# Editing a minibinder against Ribonuclease P protein component 4

This site on Ribonuclease P protein component 4 from Cuniculiplasma mixes two kinds of chemistry. Hydrophobic and aromatic side chains lie along its strands and loops, with lysines and arginines close by. A binder has to cover the nonpolar surface while leaving those charges access to water or a partner.

Target sequence: MKPNKNETRNVALKRIDYLYNLMNSESVVPKSEIVKQIEKLSVRFDITLSKNIKRSYCKNCKYPYEHNYRLRIKKGKVLVTCLNCNNIRRFDISH

Starting minibinder, 69 residues: DNVYKSSGYRAMKKEVMRMSKKERKENLDFLLKKVKKGENPFLFLIGNIGIPFSKKEREAQIKFLKSLQ

Computed backbone of the complex, before any changes:
Amino acid sequence: MKPNKNETRNVALKRIDYLYNLMNSESVVPKSEIVKQIEKLSVRFDITLSKNIKRSYCKNCKYPYEHNYRLRIKKGKVLVTCLNCNNIRRFDISH
Amino acid sequence: DNVYKSSGYRAMKKEVMRMSKKERKENLDFLLKKVKKGENPFLFLIGNIGIPFSKKEREAQIKFLKSLQ
Repeated sequence: MKPNKNETRNVALKRIDYLYNLMNSESVVPKSEIVKQIEKLSVRFDITLSKNIKRSYCKNCKYPYEHNYRLRIKKGKVLVTCLNCNNIRRFDISH
Repeated sequence: DNVYKSSGYRAMKKEVMRMSKKERKENLDFLLKKVKKGENPFLFLIGNIGIPFSKKEREAQIKFLKSLQ
């Protein structure tokens, strides 16, 4: 019996959840590699990552934000600067 | 439960304390209006993003914002 896409997709979802928890733990694995694995699984299995996961790391350098970011608030907007690569990510909080 | 020690809430507090008194009032009034209307402006805070916006989370966000006024 061949595994169908939904069965392998469910395994990928569980693996993404595991990797996300590992990313936020005191792991010795390079965290940018964990993030890259999460993204690879998302693309391979057509999985939309939750906002929780997508916003936990810098899209430019793929390093988890954790405590390595600066927050700035301007009316209706939140600006997040990655302290690893200085990329600025802007969020409109009006929605 | 120590929701105010999350990375996102701590970063928000740091930024608000940097503001002038006028800026703080304007931004906090804006955020309070959003949270009271059932919107979750903290969806964009790292470390708190993805938590369902329950009644308890809304009440916690209101309490947090008022503590910064």

All structures and changes in binding described here are computed, and none has been checked by experiment. Each step applies edits to the running best binder, initially the starting design. Residues belong to the binder unless labelled as the target's.

## Step 1: E15->L

The predicted outcome of E15->L is a loss of binding. E15, in helix 1, lies against target L71, R72 and I73, forming a salt bridge with that arginine and a hydrogen bond to the isoleucine's backbone. The variant has no reliable pose, but leucine can make neither polar interaction, which plausibly explains the loss.

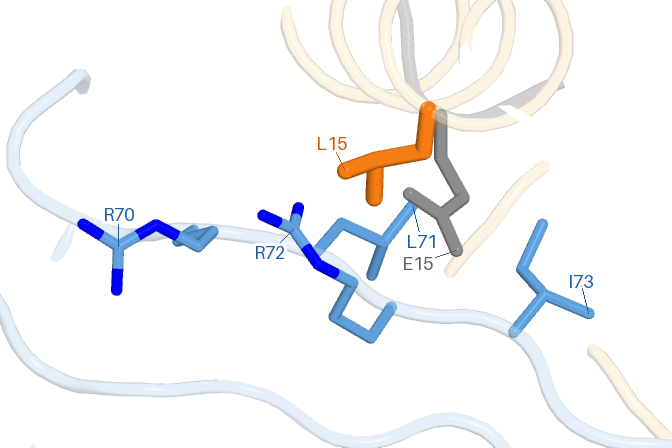
E15->L laid onto the earlier pose beside target R70, L71, R72 and I73, with the old side chain gray, the new one orange and target residues blue. The close-ups each come from a single predicted structure, whose polar contacts are dashed; the text counts only contacts that most of the models share.

## Step 2: R10->T + L31->E + P41->L + I49->Y

Swapping in R10->T + L31->E + P41->L + I49->Y is expected to weaken binding. Beforehand, R10 and L31 only graze target H67 and I93, respectively. In the loop, P41 rests on target I93, and I49 on target K51, N52 and R55. The new contacts are uncertain, and no single edit can be blamed.

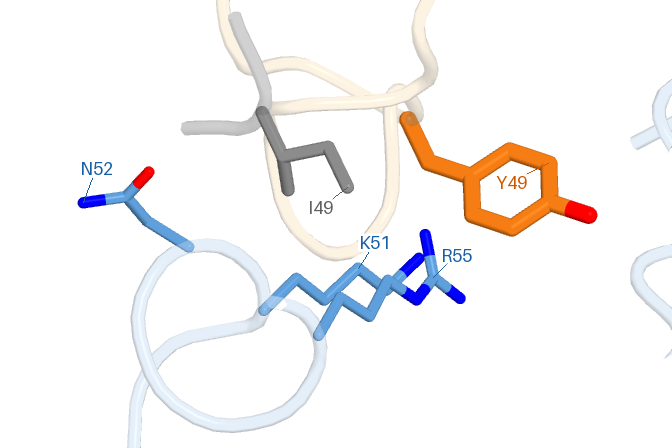
I49->Y laid onto the earlier pose, with target K51, N52 and R55.

## Step 3: R18->H + F30->Y

Against the running best, R18->H + F30->Y loses on predicted binding. R18 in helix 1 leans on target R72 despite their like charges, while F30 in helix 2 meets target G76 and I93. Histidine should ease the repulsion but has less reach, and tyrosine adds a hydroxyl to accommodate. Without a dependable pose, either could be responsible.

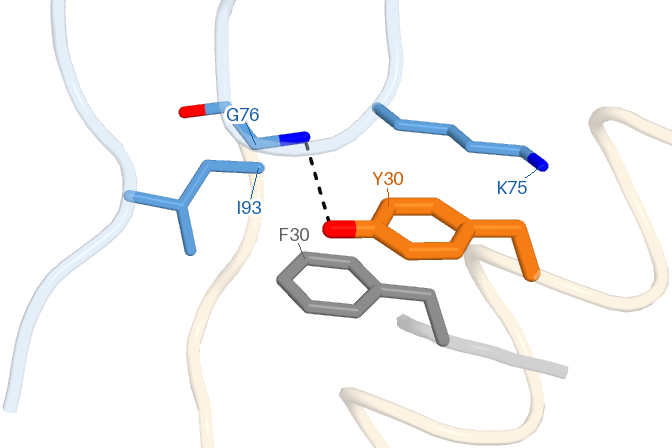
F30->Y with target K75, G76 and I93.

## Step 4: F30->I

If the binder takes on F30->I, its modelled engagement is roughly preserved. The aromatic ring against target G76 and I93 thus seems replaceable here by a smaller hydrophobic group, although the isoleucine's placement is unresolved. The edit is not kept.

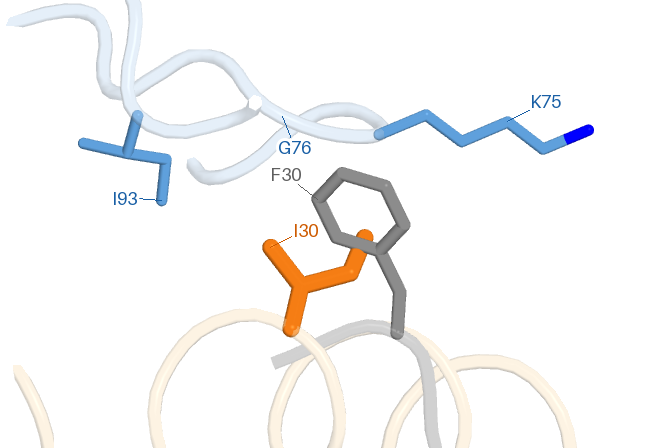
F30->I with target K75, G76 and I93.

## Step 5: M12->Y + E15->L + N27->D + I46->M

M12->Y + E15->L + N27->D + I46->M leaves a weaker predicted binder, with no clear pose. The edits alter M12 on target I73, I46 on target Y65 and Y69, and N27 near target K74 and K75. They also remove the E15 carboxylate, which step 1 suggests could suffice for a loss.

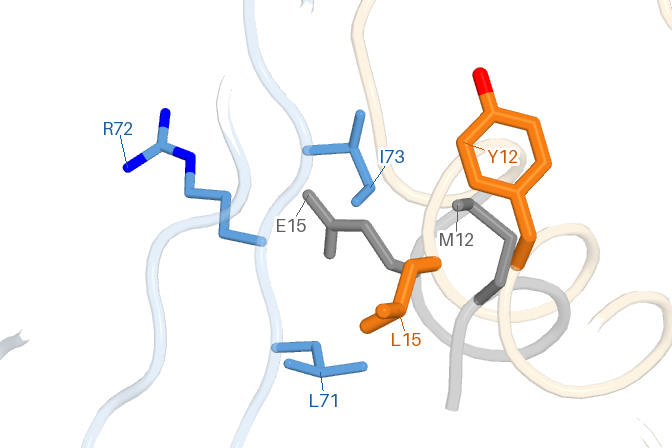
E15->L and M12->Y with target L71, R72 and I73.

## Step 6: N27->E

The N27->E variant's computed affinity sinks below the running best. N27, in helix 2, brushes target I73, K74 and K75. An acid near lysines looks attractive, but no trustworthy pose emerges to show a salt bridge, and the contacts do not explain the loss.

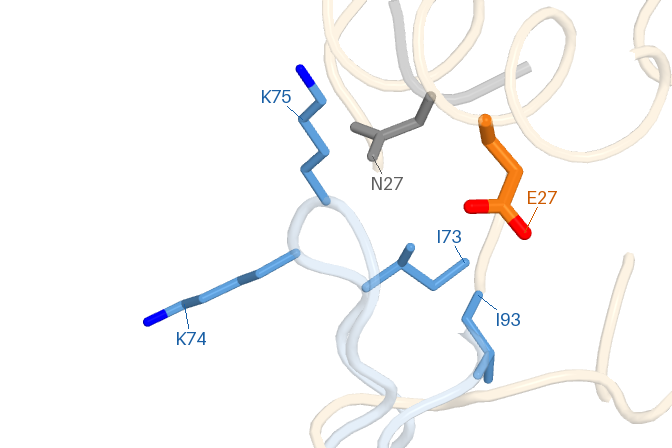
N27->E laid onto the earlier pose, with target I73, K74, K75 and I93.

## Step 7: F30->N + F44->V

The outcome of F30->N + F44->V is a predicted drop in binding. Loop residue F44 sits against target R55, F91, I93 and H95, and F30 also reaches target I93. The variant cannot be placed reliably, but trading both rings for smaller groups, one polar, probably sacrifices hydrophobic burial.

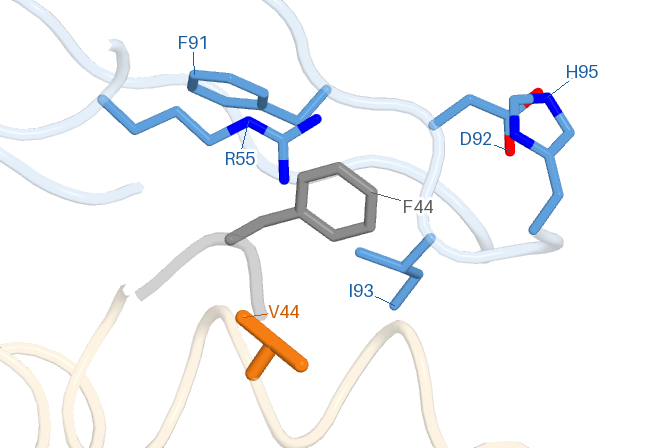
F44->V laid onto the earlier pose, with target R55, F91, D92, I93 and H95.

## Step 8: Y9->F + E59->K

Swapping in Y9->F + E59->K gives a weaker binder in the prediction. Neither Y9 in helix 1 nor E59 in helix 3 holds a steady target contact, and the new arrangement is uncertain, so the interface offers no explanation.

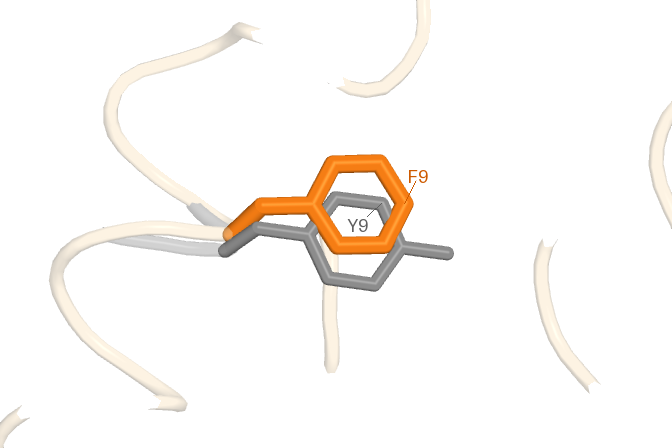
Y9->F, with no target residue close enough to draw.

## Step 9: M12->W

Against the running best, M12->W is predicted to lose on binding. M12 lays its flexible side chain from helix 1 onto target I73. A large, rigid indole may fit that space poorly, though there is no settled pose to confirm crowding.

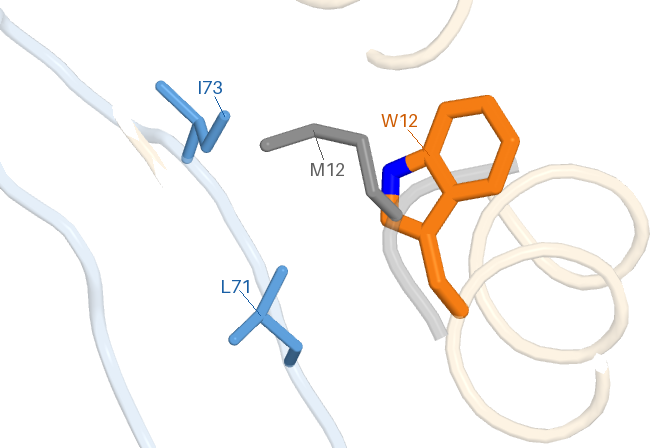
M12->W with target L71 and I73.

## Step 10: R18->F + M19->F

If the binder takes on R18->F + M19->F, its engagement is expected to suffer. R18 contacts target R72, and M19, just past helix 1, contacts target I73. The new geometry is unresolved, but any relief of charge repulsion seems outweighed, perhaps because rings fit less well than flexible chains.

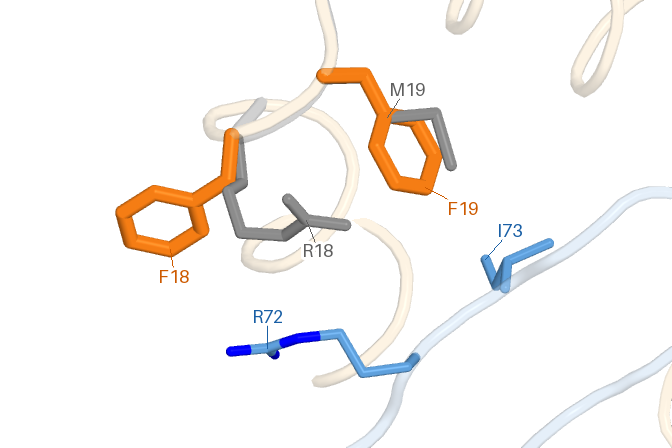
M19->F and R18->F laid onto the earlier pose, with target R72 and I73.

## Step 11: I49->A

I49->A leaves a stronger predicted binder. In the loop, I49 touches the target's helical residues K51, N52 and R55, whereas alanine touches only target K51. A methyl group may suit this polar, positively charged patch better than a bulky hydrophobe, even though it contacts less of it. This variant becomes the running best.

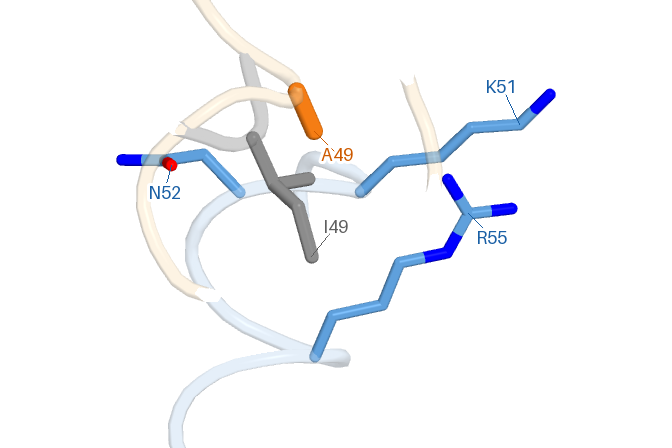
I49->A with target K51, N52 and R55.

## Step 12: Y4->I + F30->I

The Y4->I + F30->I variant's modelled affinity falls below the running best. Position 4 has no steady target contact before or after. F30 lies against target K75, G76 and I93, while I30 keeps none of these contacts. That loss may outweigh a new contact between N27 and target I73, though the edits are not separated here.

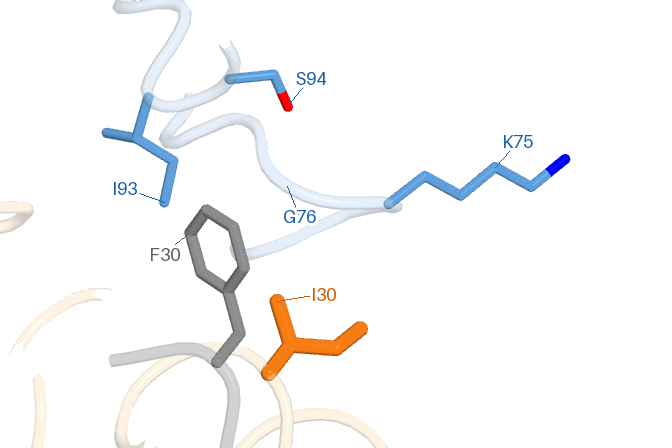
F30->I with target K75, G76, I93 and S94.

## Step 13: E15->L + R18->K + F30->I + I46->F

The predicted outcome of E15->L + R18->K + F30->I + I46->F is a large loss of binding, with no credible pose. Both residues facing target R72 change, the ring on target I93 goes, and a bulkier group replaces I46 beside target Y65 and Y69. Losing the E15 salt bridge probably contributes, but its share is unknown.

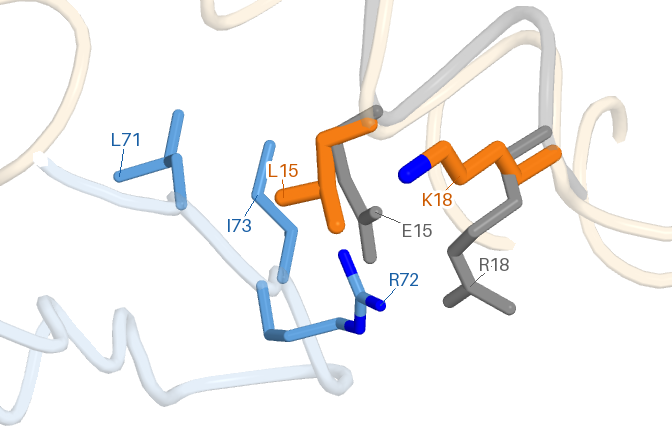
E15->L and R18->K laid onto the earlier pose, with target L71, R72 and I73.

## Step 14: A11->V

Swapping in A11->V is predicted to weaken the binder. A11 sits where helix 1 meets target Y69 and L71. Branched valine needs more room and favors helices less than alanine does. Either effect could matter, but the variant's contacts remain uncertain.

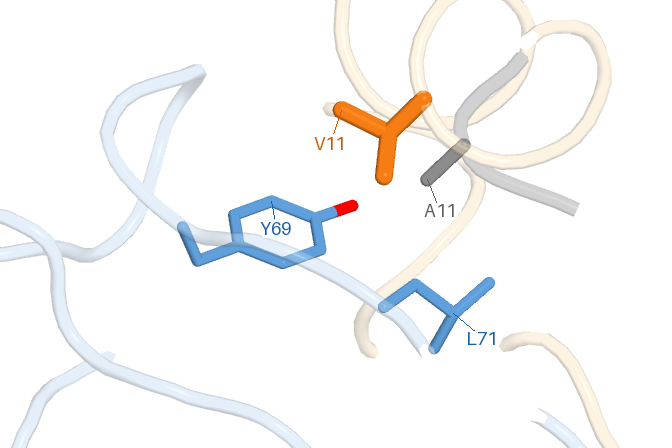
A11->V with target Y69 and L71.

## Step 15: F30->I + L43->K + I46->P + F53->P

Against the running best, F30->I + L43->K + I46->P + F53->P wins on computed binding. I30 retains only target I93, P46 keeps the packing against target Y65 and Y69, and position 53 still has no steady contact. The backbone hydrogen bond from position 43 to target R55 disappears, and K43 merely skims target R55 and F91.

Elsewhere, G47 gains a backbone-to-backbone hydrogen bond with target R55, N27 settles on target I73 and L31 on target I93, while S7 loses its hydrogen bonds to target Y69. Proline restricts the backbone and may favor a useful loop shape, but the credit belongs to the set. All four edits carry forward.

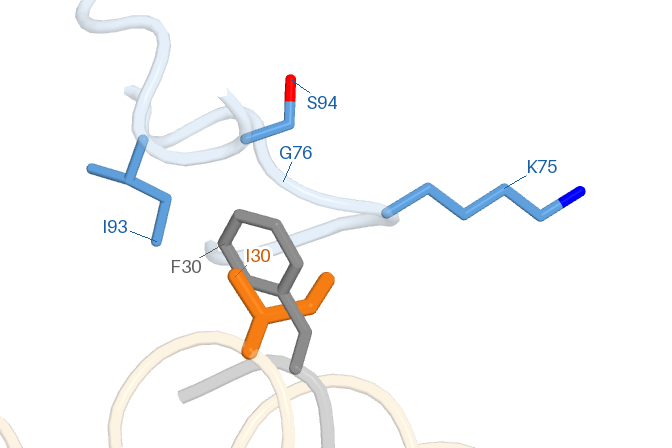
F30->I beside target K75, G76, I93 and S94.

## Step 16: A11->V + E15->L + N27->L + K37->N

The A11->V + E15->L + N27->L + K37->N variant's predicted affinity sinks far below the running best. L15 keeps only target L71, losing the salt bridge and hydrogen bond. V11 and L27 make only glancing contacts, and position 37 still has no steady one.

The binder shifts, so M12 leaves target I73 and R18 leaves target R72. K34 gains a hydrogen bond to the backbone of target S94, and P46 reaches target L71 and V80, but these apparently cannot offset the loosening of helix 1.

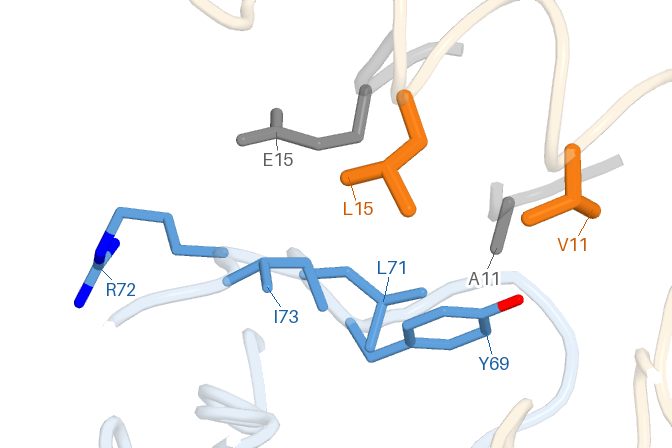
E15->L and A11->V with target Y69, L71, R72 and I73.

## Step 17: Y4->I + V35->A

If the binder takes on Y4->I + V35->A, its modelled engagement is enhanced. Y4, ahead of helix 1, only grazes target Y20, and I4 has no steady contact. Nor does position 35 in helix 2, before or after. N27 moves from target I73 to target I93, I30 and K34 gain target S94, and K34 and F44 leave target I93. The benefit may come indirectly from helix 2 resettling. Both edits carry forward.

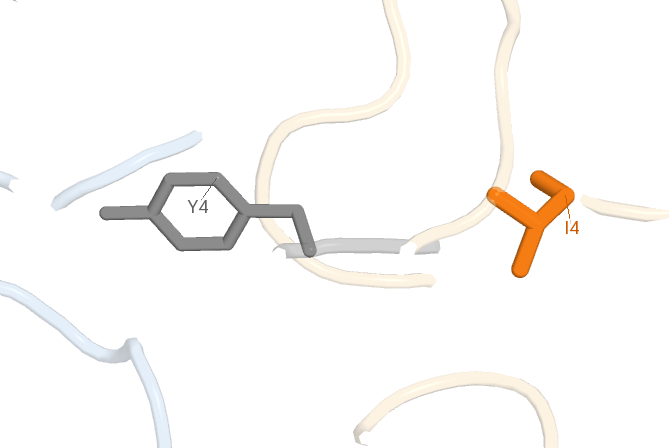
Y4->I with the old binder laid onto the new pose and no target residue close enough to draw.

## Step 18: E15->M + A35->M + P46->G + A49->I

E15->M + A35->M + P46->G + A49->I leaves a much weaker predicted binder, without a reliable pose. Methionine cannot replace the E15 salt bridge, glycine removes the ring against target Y65 and Y69, and isoleucine restores bulk near target N52. Any of these could contribute, as could an indirect effect from position 35.

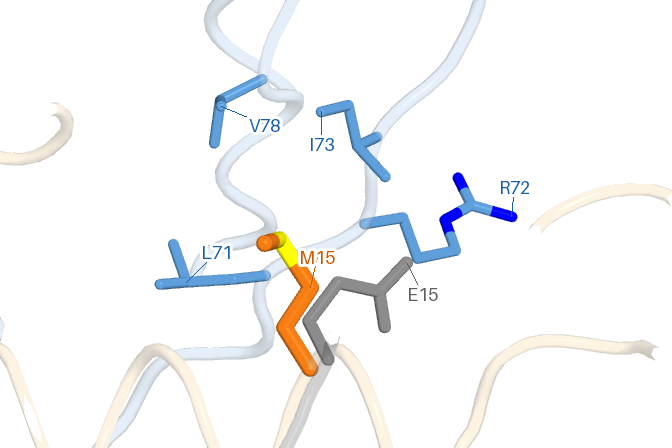
E15->M with target L71, R72, I73 and V78.

## Step 19: I30->Y + K43->L + P46->I + A49->I

The computed outcome of I30->Y + K43->L + P46->I + A49->I is a large loss of binding. Tyrosine replaces I30 against target I93 and S94, and three loop positions near target N52, R55, Y65 and Y69 revert to their starting residues. The new contacts are unresolved, though the loss fits the earlier preference for alanine at 49.

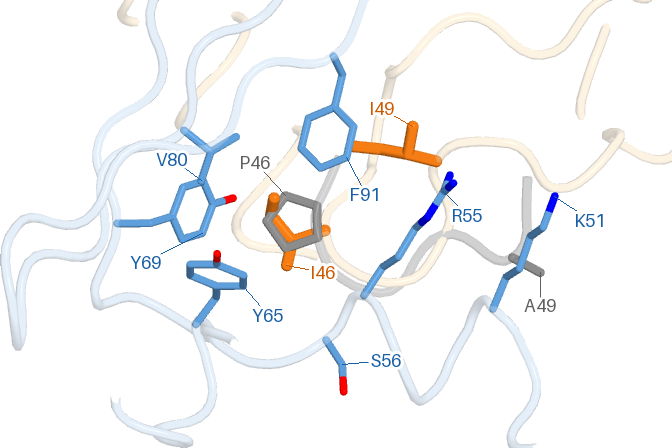
P46->I and A49->I with target K51, R55, S56, Y65, Y69, V80 and F91.

## What this target wants from a binder

The overall best is the step 17 design, carrying Y4->I + F30->I + V35->A + L43->K + I46->P + I49->A + F53->P. Its predicted binding is far better than the starting design's, and its interface is modelled with moderate confidence.

Final sequence: DNVIKSSGYRAMKKEVMRMSKKERKENLDILLKKAKKGENPFKFLPGNAGIPPSKKEREAQIKFLKSLQ

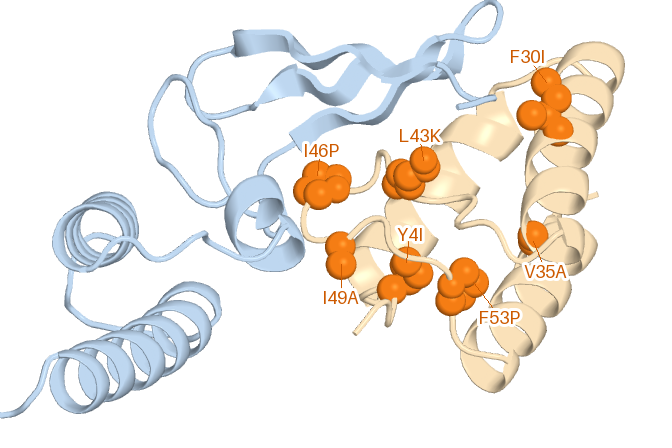
The final complex, with the target pale blue, the binder pale orange and side chains that differ from the start as orange spheres.

The predictions favor a helix lying along target Y69 to I73, with small alanine at 11, flexible methionine at 12 and glutamate at 15 to pair with target R72 and the backbone of target I73. R18 and M19 extend this face, although neither is tested alone.

Around target I93 and S94, positions 27, 30, 31 and 34 supply the packing. Phenylalanine or isoleucine can serve at 30, depending on context: Y4->I + F30->I lowers predicted binding in step 12, yet both appear in the best design.

In the loop, the favored arrangement puts aromatic F44 on target L71, V78 and F91, compact P46 on target Y65 and Y69, and small A49 by target N52, with the G47 and N48 backbones hydrogen bonding to target R55. Only I49->A shows a predicted gain in isolation.

The predictions argue against removing the acid at 15, adding bulk at 11, 12 or 49, stripping the rings from 30 and 44 together, and placing an acid at 27 merely because target lysines are near.